How does an antibody hold a surface that is crowded with positive charge on one side and ends in a flexible, nearly featureless tail on the other? The target is a MoaD family protein from Halobacteria, possibly one domain of it. MoaD proteins are small sulfur carriers whose chain ends in a pair of glycines, and that tail is part of the site here. The basic side chains call for acidic partners, the small nonpolar patches call for a close fit, and the glycines offer little except backbone to hold.

Target sequence: MEIECVFFGPIQEATGTKATALTIEPGTTVAELITDLTAEYEGLEERLLTDSGEIRDSLVFTVNKRHIRHLEGEATELSDGDTVRITTSIQGG

The binder is an antibody Fv, with heavy-chain residues marked H: and light-chain residues marked L:. Numbering runs sequentially along each chain as shown, so it does not follow a standard antibody scheme.

Starting sequence: VH: QVQLKESGPGLVAPSQSLSITCTVSGFSITSYNGNWVRQPPEKGLEWLGMISRGGTTSYNSALKSRLSITKDNSKSQVFLKMNSLQTDDTARYYCAMSTPFGVDYYWGQGTLVTVSA VL: NIMMTQSPSSLAVSAGEKVTMSCKSSQSLFYEGIESDLLAWYQQKPGQSPKLLIYWAENRISGVPDRFTGSGSGTDFTLTINSVQTEDLAVYYCHQTYIGQTFGGGTKLEIK

Folding the sequences together gives this model.
Amino acid sequence: MEIECVFFGPIQEATGTKATALTIEPGTTVAELITDLTAEYEGLEERLLTDSGEIRDSLVFTVNKRHIRHLEGEATELSDGDTVRITTSIQGG
Amino acid sequence: QVQLKESGPGLVAPSQSLSITCTVSGFSITSYNGNWVRQPPEKGLEWLGMISRGGTTSYNSALKSRLSITKDNSKSQVFLKMNSLQTDDTARYYCAMSTPFGVDYYWGQGTLVTVSA
Amino acid sequence: NIMMTQSPSSLAVSAGEKVTMSCKSSQSLFYEGIESDLLAWYQQKPGQSPKLLIYWAENRISGVPDRFTGSGSGTDFTLTINSVQTEDLAVYYCHQTYIGQTFGGGTKLEIK
């Protein structure tokens, strides 16, 4: 199945691109997507994950404009045609 | 369990200063913005200001000259100081911890502050 | 500062009725960095702290009933309750976080 990842701010700087399309297995989770993205883009891991391998609390990670904290978090399953948007807060609000 | 607890003086004389402490448990305050919001009896909510996760402050422009917000990450505490109180500053004062871009908010129960001569 | 104007200031309806309430901002709340409007809706029941219902104009917080719908963009926003329940008695506030933060004046919902 195919999804699109869109990157903003410091995340876009780390990937060097605004967006990329990915082919993923049915049932792929956000956690597995992060593994794929950090393998593809050097320097991205430290922007997305803590030293213990957890998603940073300041990260804004959405599936179809819904923040994963209000879905299943890292366990959120992706579907064909999903748009994933990733940024981190650079403003105080 | 995320919990926020405001602790303040209850009663303040006019022209004096208010200090309120918000103690946070259940998550690290270094990842969230600390907000102060007040509500006068039978009236609406008024945002006072915030301290960002990185320590930058922002204040309600109408009140900015009287406000100071600080925090102590090691104690998991956020502080509000407000100067020159008058009777119309009587309100319930809430702390609230917010995520980046306002995706979620965690509220305390608020503490009542009465300004009375 | 961004001004937030809510209307009506109060209304009373019977359980099961549909209600809408309006929130208008003095400038656009759309933030291109997340491609969303930085507008939230809160519910405050009597004697309780505010509770976030809707973030980014239209997204329900986990556990919020689907009878609550946020809509609108730019400067004009609406909260709709499709079939009001007795437990929905509250004051509803809109809240912008685009520049500083501003709450609207509130809409008080009463159930008859």

Where does the starting design sit? On the target, Lys65, Arg66, His67, Arg69, His70 and Arg85 form the basic side. Phe8, Val60, Thr62 and Ile90 supply nonpolar surface, and Gly92 and Gly93 end the tail. In the model, H:Asp104 pairs with Arg69 and L:Glu35 with Arg85, while H:Phe101 covers Val60 and Ser89.

How far can these answers be trusted? Every structure and every effect on binding described here comes from computation, and none has been measured.

Each step tries one swap on the best design so far, called the parent sequence. A swap that does better becomes part of the parent; any other is dropped.

## Step 1: L:I61F

What does a ring do in place of a branched aliphatic chain? L:Ile61 lies in CDR-L2 and packs against the target's His70. The swap I61F puts a larger, flat aromatic group there.

Result: The calculation strongly disfavors I61F, and the parent sequence stays as it is. The model does not settle on a reliable placement for L:Phe61, so its new contacts cannot be read. A likely reason is that the bulkier ring fits poorly where isoleucine sat against His70.

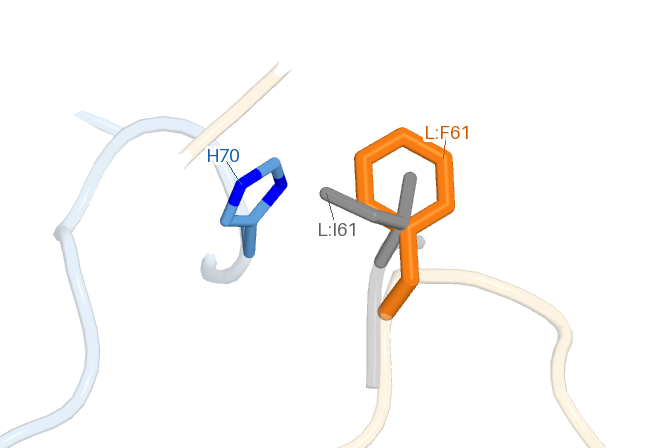
Close-up of L:I61F beside the target's His70, with the old side chain in gray, the new one in orange and the target in blue. Throughout, dashed lines are the polar contacts of just the one model drawn; the description keeps to bonds found in a majority of the models.

## Step 2: L:E32D

Does the length of an acidic side chain matter at the edge of the site? L:Glu32, in CDR-L1, only grazes the target's Phe8. E32D keeps the negative charge on a shorter side chain.

Result: E32D is expected to leave affinity about where it was, so it is not carried forward. L:Asp32 makes the same marginal contact with Phe8. The simplest inference is that a residue touching so little has little to lose.

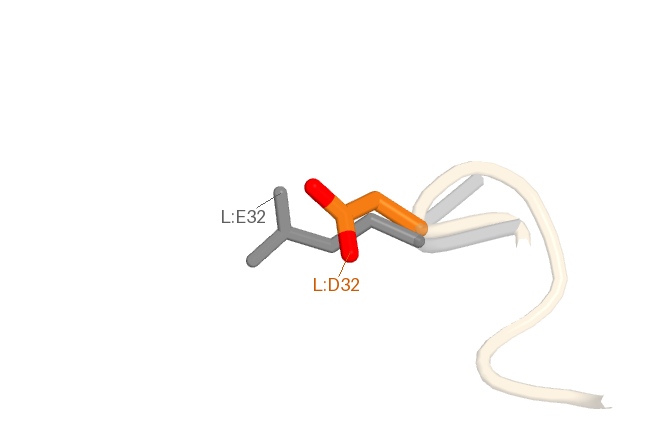
Close-up of L:E32D, with no target residue close enough to be drawn.

## Step 3: L:R60Y

Can a residue without a steady contact still matter? L:Arg60 is in CDR-L2, between residues that do touch the target, but has no lasting contact itself. R60Y replaces a long, charged side chain with an aromatic one.

Result: R60Y is expected to reduce affinity, and the parent sequence is unchanged. The position of L:Tyr60 is not modelled with confidence. Since the arginine had no steady contact to lose, the contacts do not explain the drop.

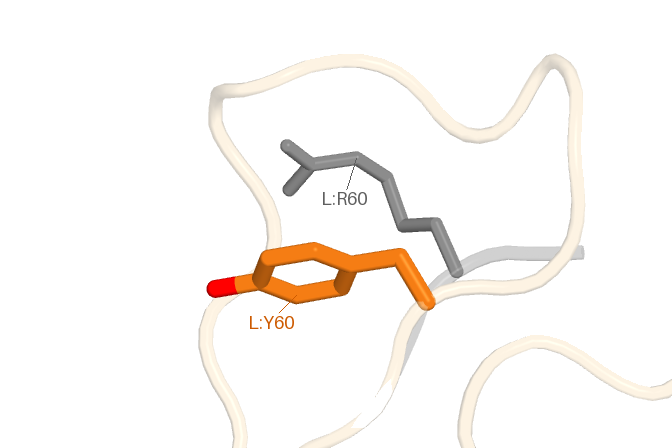
Close-up of L:R60Y, with no target residue close enough to be drawn.

## Step 4: H:V103I

How much room is there around H:Val103? This CDR-H3 residue packs on the target's His67 and Arg69, and its backbone hydrogen-bonds to His70. V103I adds a single carbon to the side chain.

Result: The calculation disfavors V103I, which is dropped. No dependable pose emerges for H:Ile103. Both side chains are nonpolar, so the added size is the likelier problem, perhaps because the valine already fills its space.

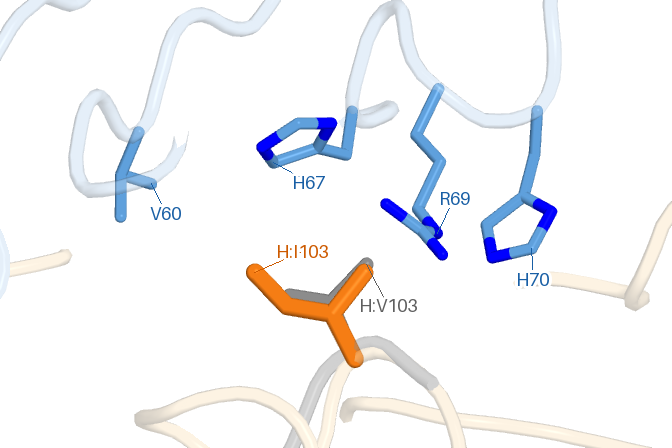
Close-up of H:V103I near the target's Val60, His67, Arg69 and His70.

## Step 5: H:P100Y

What if a compact residue in CDR-H3 becomes a large aromatic one? H:Pro100 packs against the target's Ser58 and Ser89. P100Y brings in a ring and a hydroxyl group.

Result: P100Y is expected to reduce affinity, leaving the parent sequence in place. The model gives no trustworthy contacts for H:Tyr100. Tyrosine's greater bulk may be hard to place against these small serines.

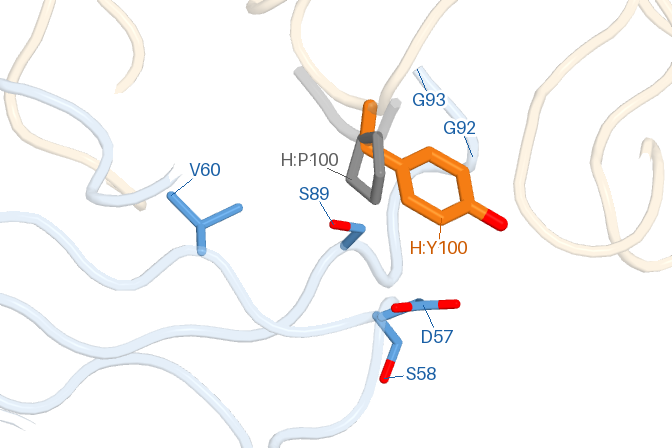
Close-up of H:P100Y near the target's Asp57, Ser58, Val60, Ser89, Gly92 and Gly93.

## Step 6: H:D104M

Can nonpolar contact stand in for charge? H:Asp104, in CDR-H3, forms a salt bridge with the target's Arg69 and also packs on Arg69 and His70. D104M installs a longer, uncharged side chain.

Result: The calculation disfavors D104M, so aspartate stays. H:Met104 has no well-defined placement in the model. The probable reason is electrostatic: methionine cannot form a salt bridge with Arg69.

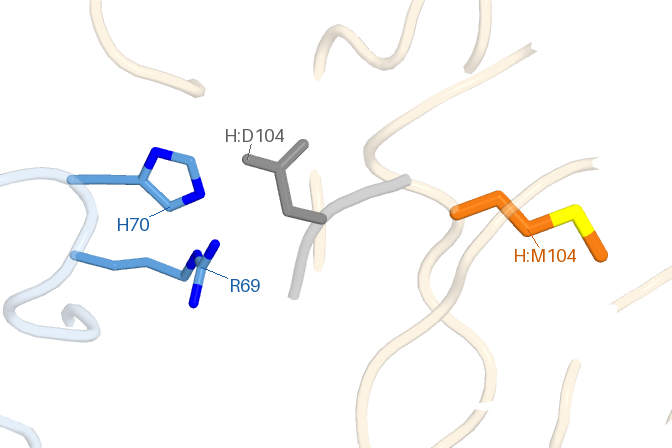
Close-up of H:D104M laid onto the earlier design's pose, with the target's Arg69 and His70.

## Step 7: H:F101W

Does a larger aromatic surface suit the nonpolar patch? H:Phe101 packs on the target's Val60 and Ser89 from CDR-H3. F101W exchanges its ring for a wider one.

Result: F101W is strongly disfavored by the calculation and goes no further. The model is unsure where H:Trp101 lies. Both residues are aromatic, which points to size as the likely difficulty.

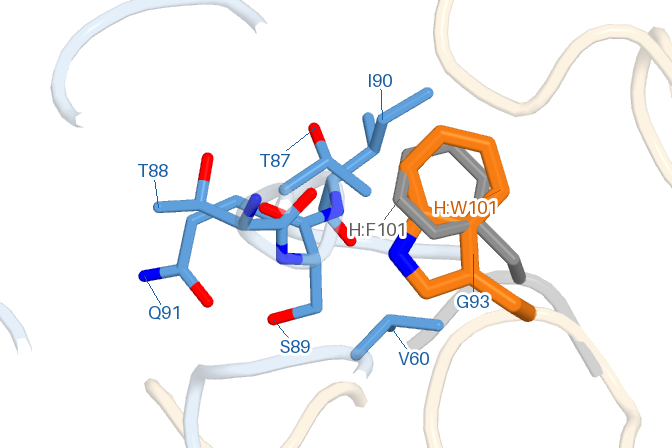
Close-up of H:F101W near the target's Val60, Thr87, Thr88, Ser89, Ile90, Gln91 and Gly93.

## Step 8: L:Y55T

What does a framework tyrosine contribute? The side chain of L:Tyr55 hydrogen-bonds to the backbone of the target's His67, and its ring packs on His67 and His70. Y55T keeps a hydroxyl group but removes the ring.

Result: Y55T is expected to reduce affinity by a large margin, and the parent sequence keeps its tyrosine. No contact by L:Thr55 can be assigned with confidence. Threonine is much smaller and not aromatic, so it probably cannot replace the packing on the histidines.

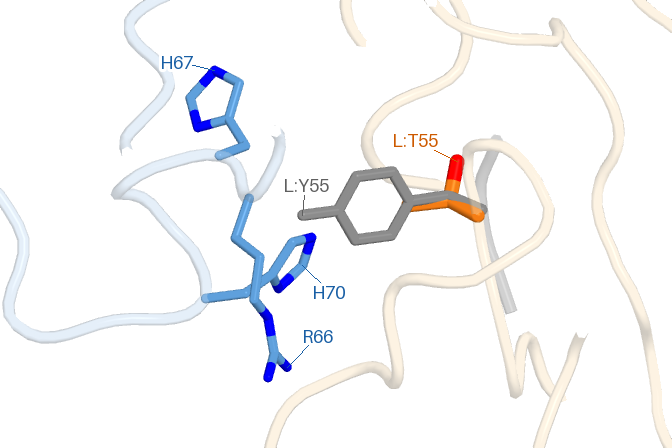
Close-up of L:Y55T near the target's Arg66, His67 and His70.

## Step 9: H:G102D

Is an extra negative charge useful near a basic surface? H:Gly102 sits in CDR-H3 without a steady target contact. G102D adds an acidic side chain where there was none.

Result: By the calculation, G102D is roughly neutral, and it is not kept. H:Asp102 finds no steady partner either, while H:Arg53 loses its hydrogen bond to the backbone of the target's Ser89. A charge that meets no basic residue probably has little to offer.

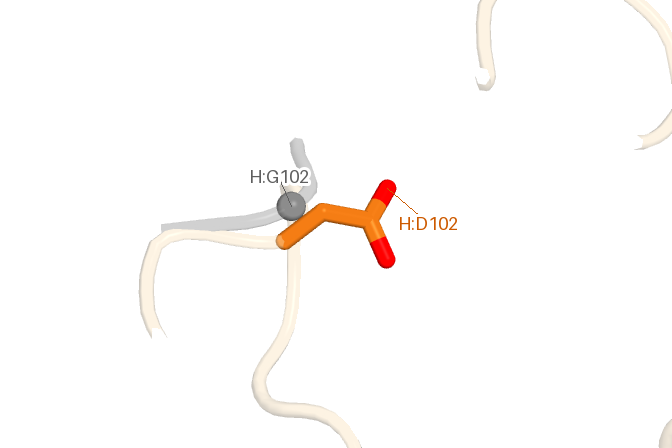
Close-up of H:G102D, with no target residue close enough to be drawn.

## Step 10: L:Y31D

Does the same kind of charge do more from the light chain? L:Tyr31, in CDR-L1, has no steady contact with the target in this parent sequence. Y31D replaces an aromatic residue with an acidic one.

Result: Little change is expected from Y31D, and the tyrosine remains. L:Asp31 gains no lasting contact, and again the hydrogen bond from H:Arg53 to the Ser89 backbone disappears. With neither residue engaged at this position, a near-neutral outcome is reasonable.

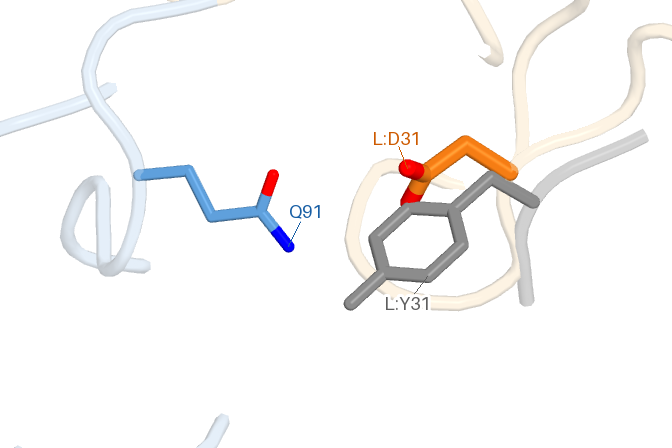
Close-up of L:Y31D near the target's Gln91.

## Step 11: H:S52G

What happens if a side chain facing the glycine tail is removed? H:Ser52, in CDR-H2, packs on the target's Gly92. S52G leaves only a hydrogen in place of the side chain.

Result: The calculation favors S52G, and it joins the parent sequence. H:Gly52 makes only slight contact with Gly92 and Gly93, so the contacts themselves do not account for the gain. Perhaps the smaller residue gives the tail more room.

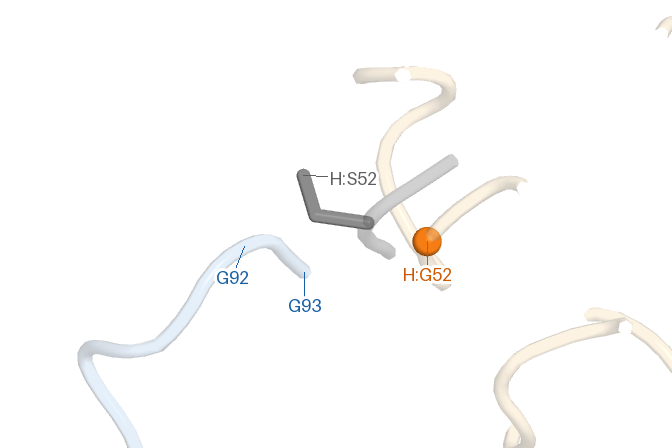
Close-up of H:S52G near the target's Gly92 and Gly93.

## Step 12: H:T99L

Can a nonpolar residue work beside an arginine? H:Thr99, in CDR-H3, packs on the target's Arg69. T99L offers a larger, fully nonpolar side chain to the same neighbor.

Result: T99L is expected to enhance affinity and is carried forward together with S52G. H:Leu99 still packs on Arg69, and H:Arg53 gains a hydrogen bond to the backbone of Asp57. Leucine may cover the carbon-rich part of the arginine side chain better, though this remains a tentative reading.

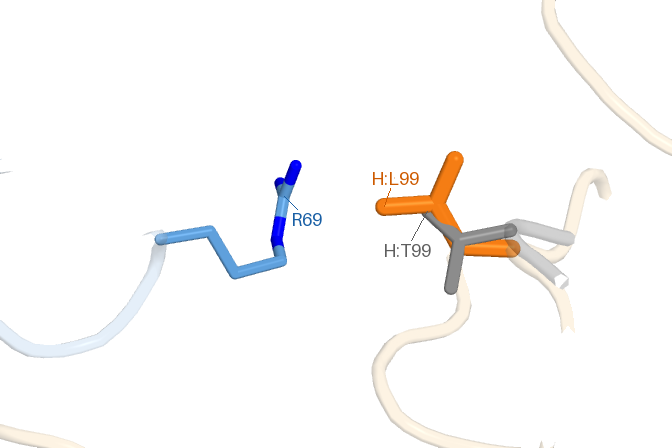
Close-up of H:T99L near the target's Arg69.

## Step 13: H:F101M

What if the ring at position 101 gives way to a flexible chain? In the parent sequence, H:Phe101 packs on the target's Val60 and Ser89. F101M stays nonpolar but is slimmer and unbranched.

Result: F101M is strongly favored by the calculation and enters the parent sequence. H:Met101 packs on Ser89 and Ile90. Around it, L:Tyr31 gains a hydrogen bond to the backbone of Thr88, L:Leu38 packs on Ile90, and L:Thr97 pairs backbone to backbone with Gly93. In exchange, H:Arg53 loses a hydrogen bond to Ser89 and H:Pro100 its packing there. Methionine's flexibility probably lets it adapt to this surface more easily than a rigid ring.

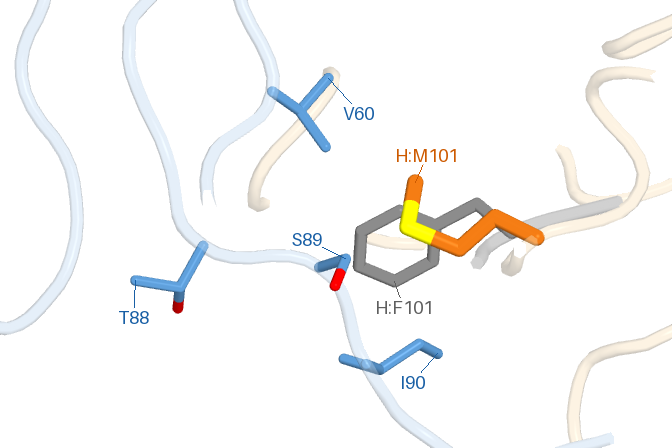
Close-up of H:F101M near the target's Val60, Thr88, Ser89 and Ile90.

## Step 14: H:D104N

Is it the shape of H:Asp104 that matters, or its charge? In the parent sequence it still packs on the target's Arg69 and His70 and forms the salt bridge with Arg69. D104N keeps nearly the same size but is neutral.

Result: D104N is expected to reduce affinity greatly, so the aspartate stays. H:Asn104 merely brushes Arg69. L:Gly33 gains a backbone hydrogen bond to Thr87, while L:Thr97 loses its backbone pairing with Gly93. With size nearly constant, the missing charge is the most likely cause.

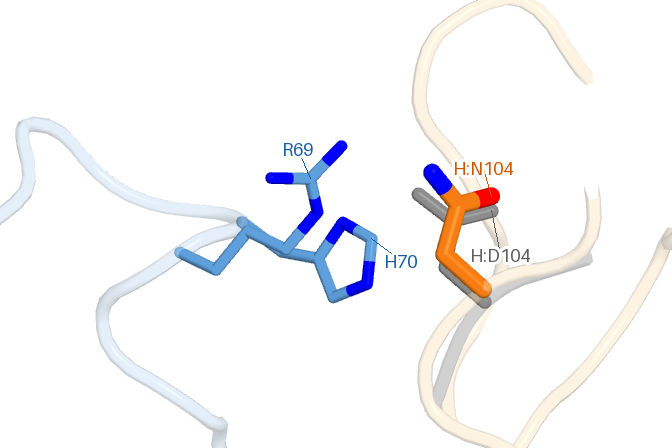
Close-up of H:D104N near the target's Arg69 and His70.

## Step 15: H:L99D

Would a second acid near Arg69 serve better than leucine? H:Leu99 now packs on that target residue. L99D trades nonpolar surface for negative charge.

Result: L99D comes out about level with the parent sequence and is not adopted. H:Asp99 has no steady contact. H:Val103 gains packing on His70 and L:Trp56 on Lys65, but H:Met50 loses Gly93, H:Asp104 loses its packing on His70, and H:Tyr106 loses its hydrogen bond to Arg69. These gains and losses may roughly offset one another.

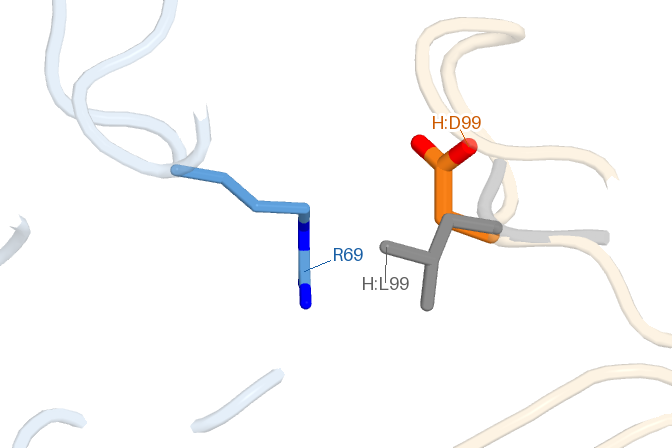
Close-up of H:L99D near the target's Arg69.

## Step 16: H:R53Y

Can an aromatic residue take over from H:Arg53? From CDR-H2, the arginine side chain hydrogen-bonds to the backbone of the target's Asp57. R53Y removes the positive charge and adds a ring.

Result: The calculation sees no clear difference, and the arginine remains. H:Tyr53 packs on Asp57 instead. H:Ser31 gains a hydrogen bond to Asp57, H:Pro100 packs on Ser89 and L:Trp56 on Val60, whereas L:Thr97 and L:Gln101 lose their contacts with Gly93. One kind of contact with Asp57 seems to substitute for another.

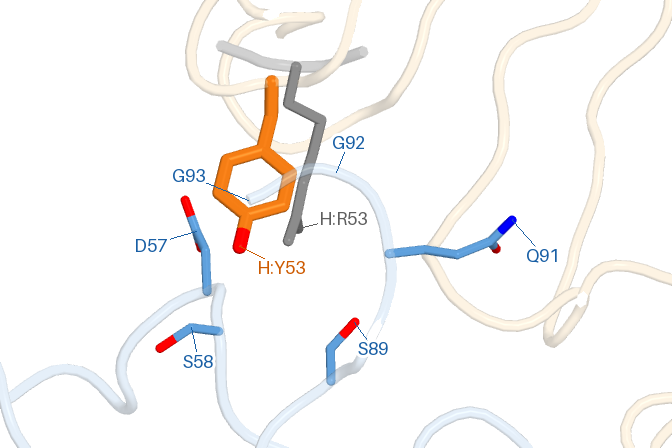
Close-up of H:R53Y near the target's Asp57, Ser58, Ser89, Gln91, Gly92 and Gly93.

## Step 17: L:T97L

Does more nonpolar surface help hold the tail? L:Thr97, in CDR-L3, pairs with the target's Gly93, backbone to backbone. T97L leaves that backbone in place and enlarges the side chain.

Result: T97L is disfavored by the calculation, and threonine is retained. L:Leu97 keeps the backbone hydrogen bond and even packs on Gly93, while H:Val103 gains packing on Arg69. The contacts therefore do not explain the loss.

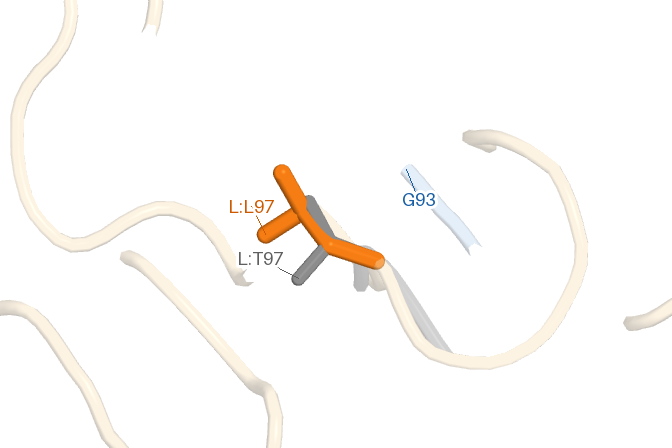
Close-up of L:T97L near the target's Gly93.

## Step 18: L:E32V

Does L:32 need a charge at all? L:Glu32 still only skims the target's Phe8. E32V replaces the acid with a small nonpolar side chain.

Result: E32V is expected to make almost no difference, and glutamate stays. L:Val32 touches Phe8 just as lightly. Along with the similar outcome for aspartate, this suggests that neither charge nor length counts for much here.

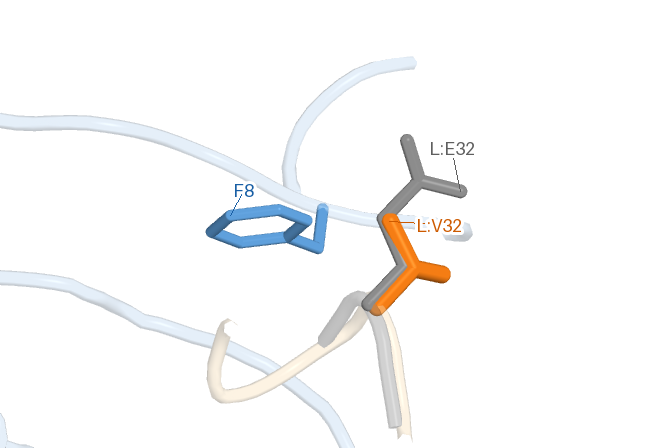
Close-up of L:E32V near the target's Phe8.

## Which design comes out best?

The best design is the starting antibody with H:S52G, H:T99L and H:F101M, and the calculation strongly favors it over the start.

Final sequence: VH: QVQLKESGPGLVAPSQSLSITCTVSGFSITSYNGNWVRQPPEKGLEWLGMIGRGGTTSYNSALKSRLSITKDNSKSQVFLKMNSLQTDDTARYYCAMSLPMGVDYYWGQGTLVTVSA VL: NIMMTQSPSSLAVSAGEKVTMSCKSSQSLFYEGIESDLLAWYQQKPGQSPKLLIYWAENRISGVPDRFTGSGSGTDFTLTINSVQTEDLAVYYCHQTYIGQTFGGGTKLEIK

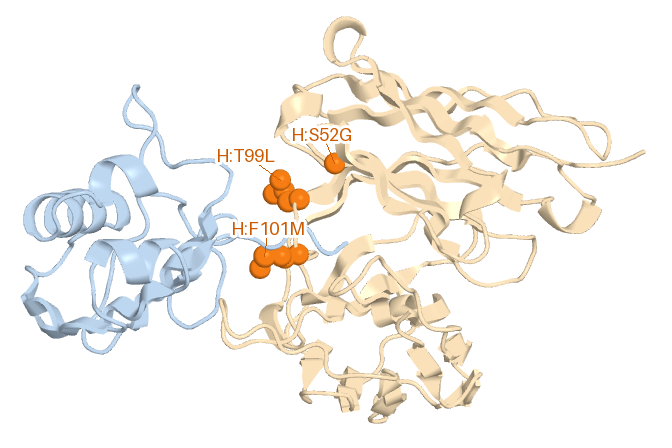
The whole final complex, with the target in pale blue, the binder in pale orange and the side chains that differ from the start as orange spheres.

## What does this target want from a binder?

Which position needs a charge? The predictions favor an acid at H:104, facing Arg69, since both neutral replacements do worse. L:Glu35 forms a similar salt bridge with Arg85, but no swap tests it.

Where does fit matter most? H:101 favors a flexible, nonpolar methionine over phenylalanine, and tryptophan fares badly. Valine at H:103, isoleucine at L:61 and proline at H:100 each do better than the one larger residue tried there. L:55 favors tyrosine, whose ring and hydrogen bond serve the His67 and His70 region.

What suits the glycine tail? Glycine at H:52 is preferred to serine, and threonine at L:97 to leucine, so small residues look safer near Gly92 and Gly93.

Where is there freedom? L:32 accepts acidic or nonpolar residues. H:53 takes arginine or tyrosine, and H:99 takes leucine or aspartate, with leucine favored over threonine. Aspartate is also tolerated at H:102 and L:31, but those swaps predate F101M, after which L:Tyr31 gains contacts, so its tolerance may no longer hold.

What should be avoided? The predictions advise against neutralizing H:104, stripping the ring from L:55, or adding bulk at the close-fitting positions. L:Arg60 is also best left alone, although its contacts do not show why.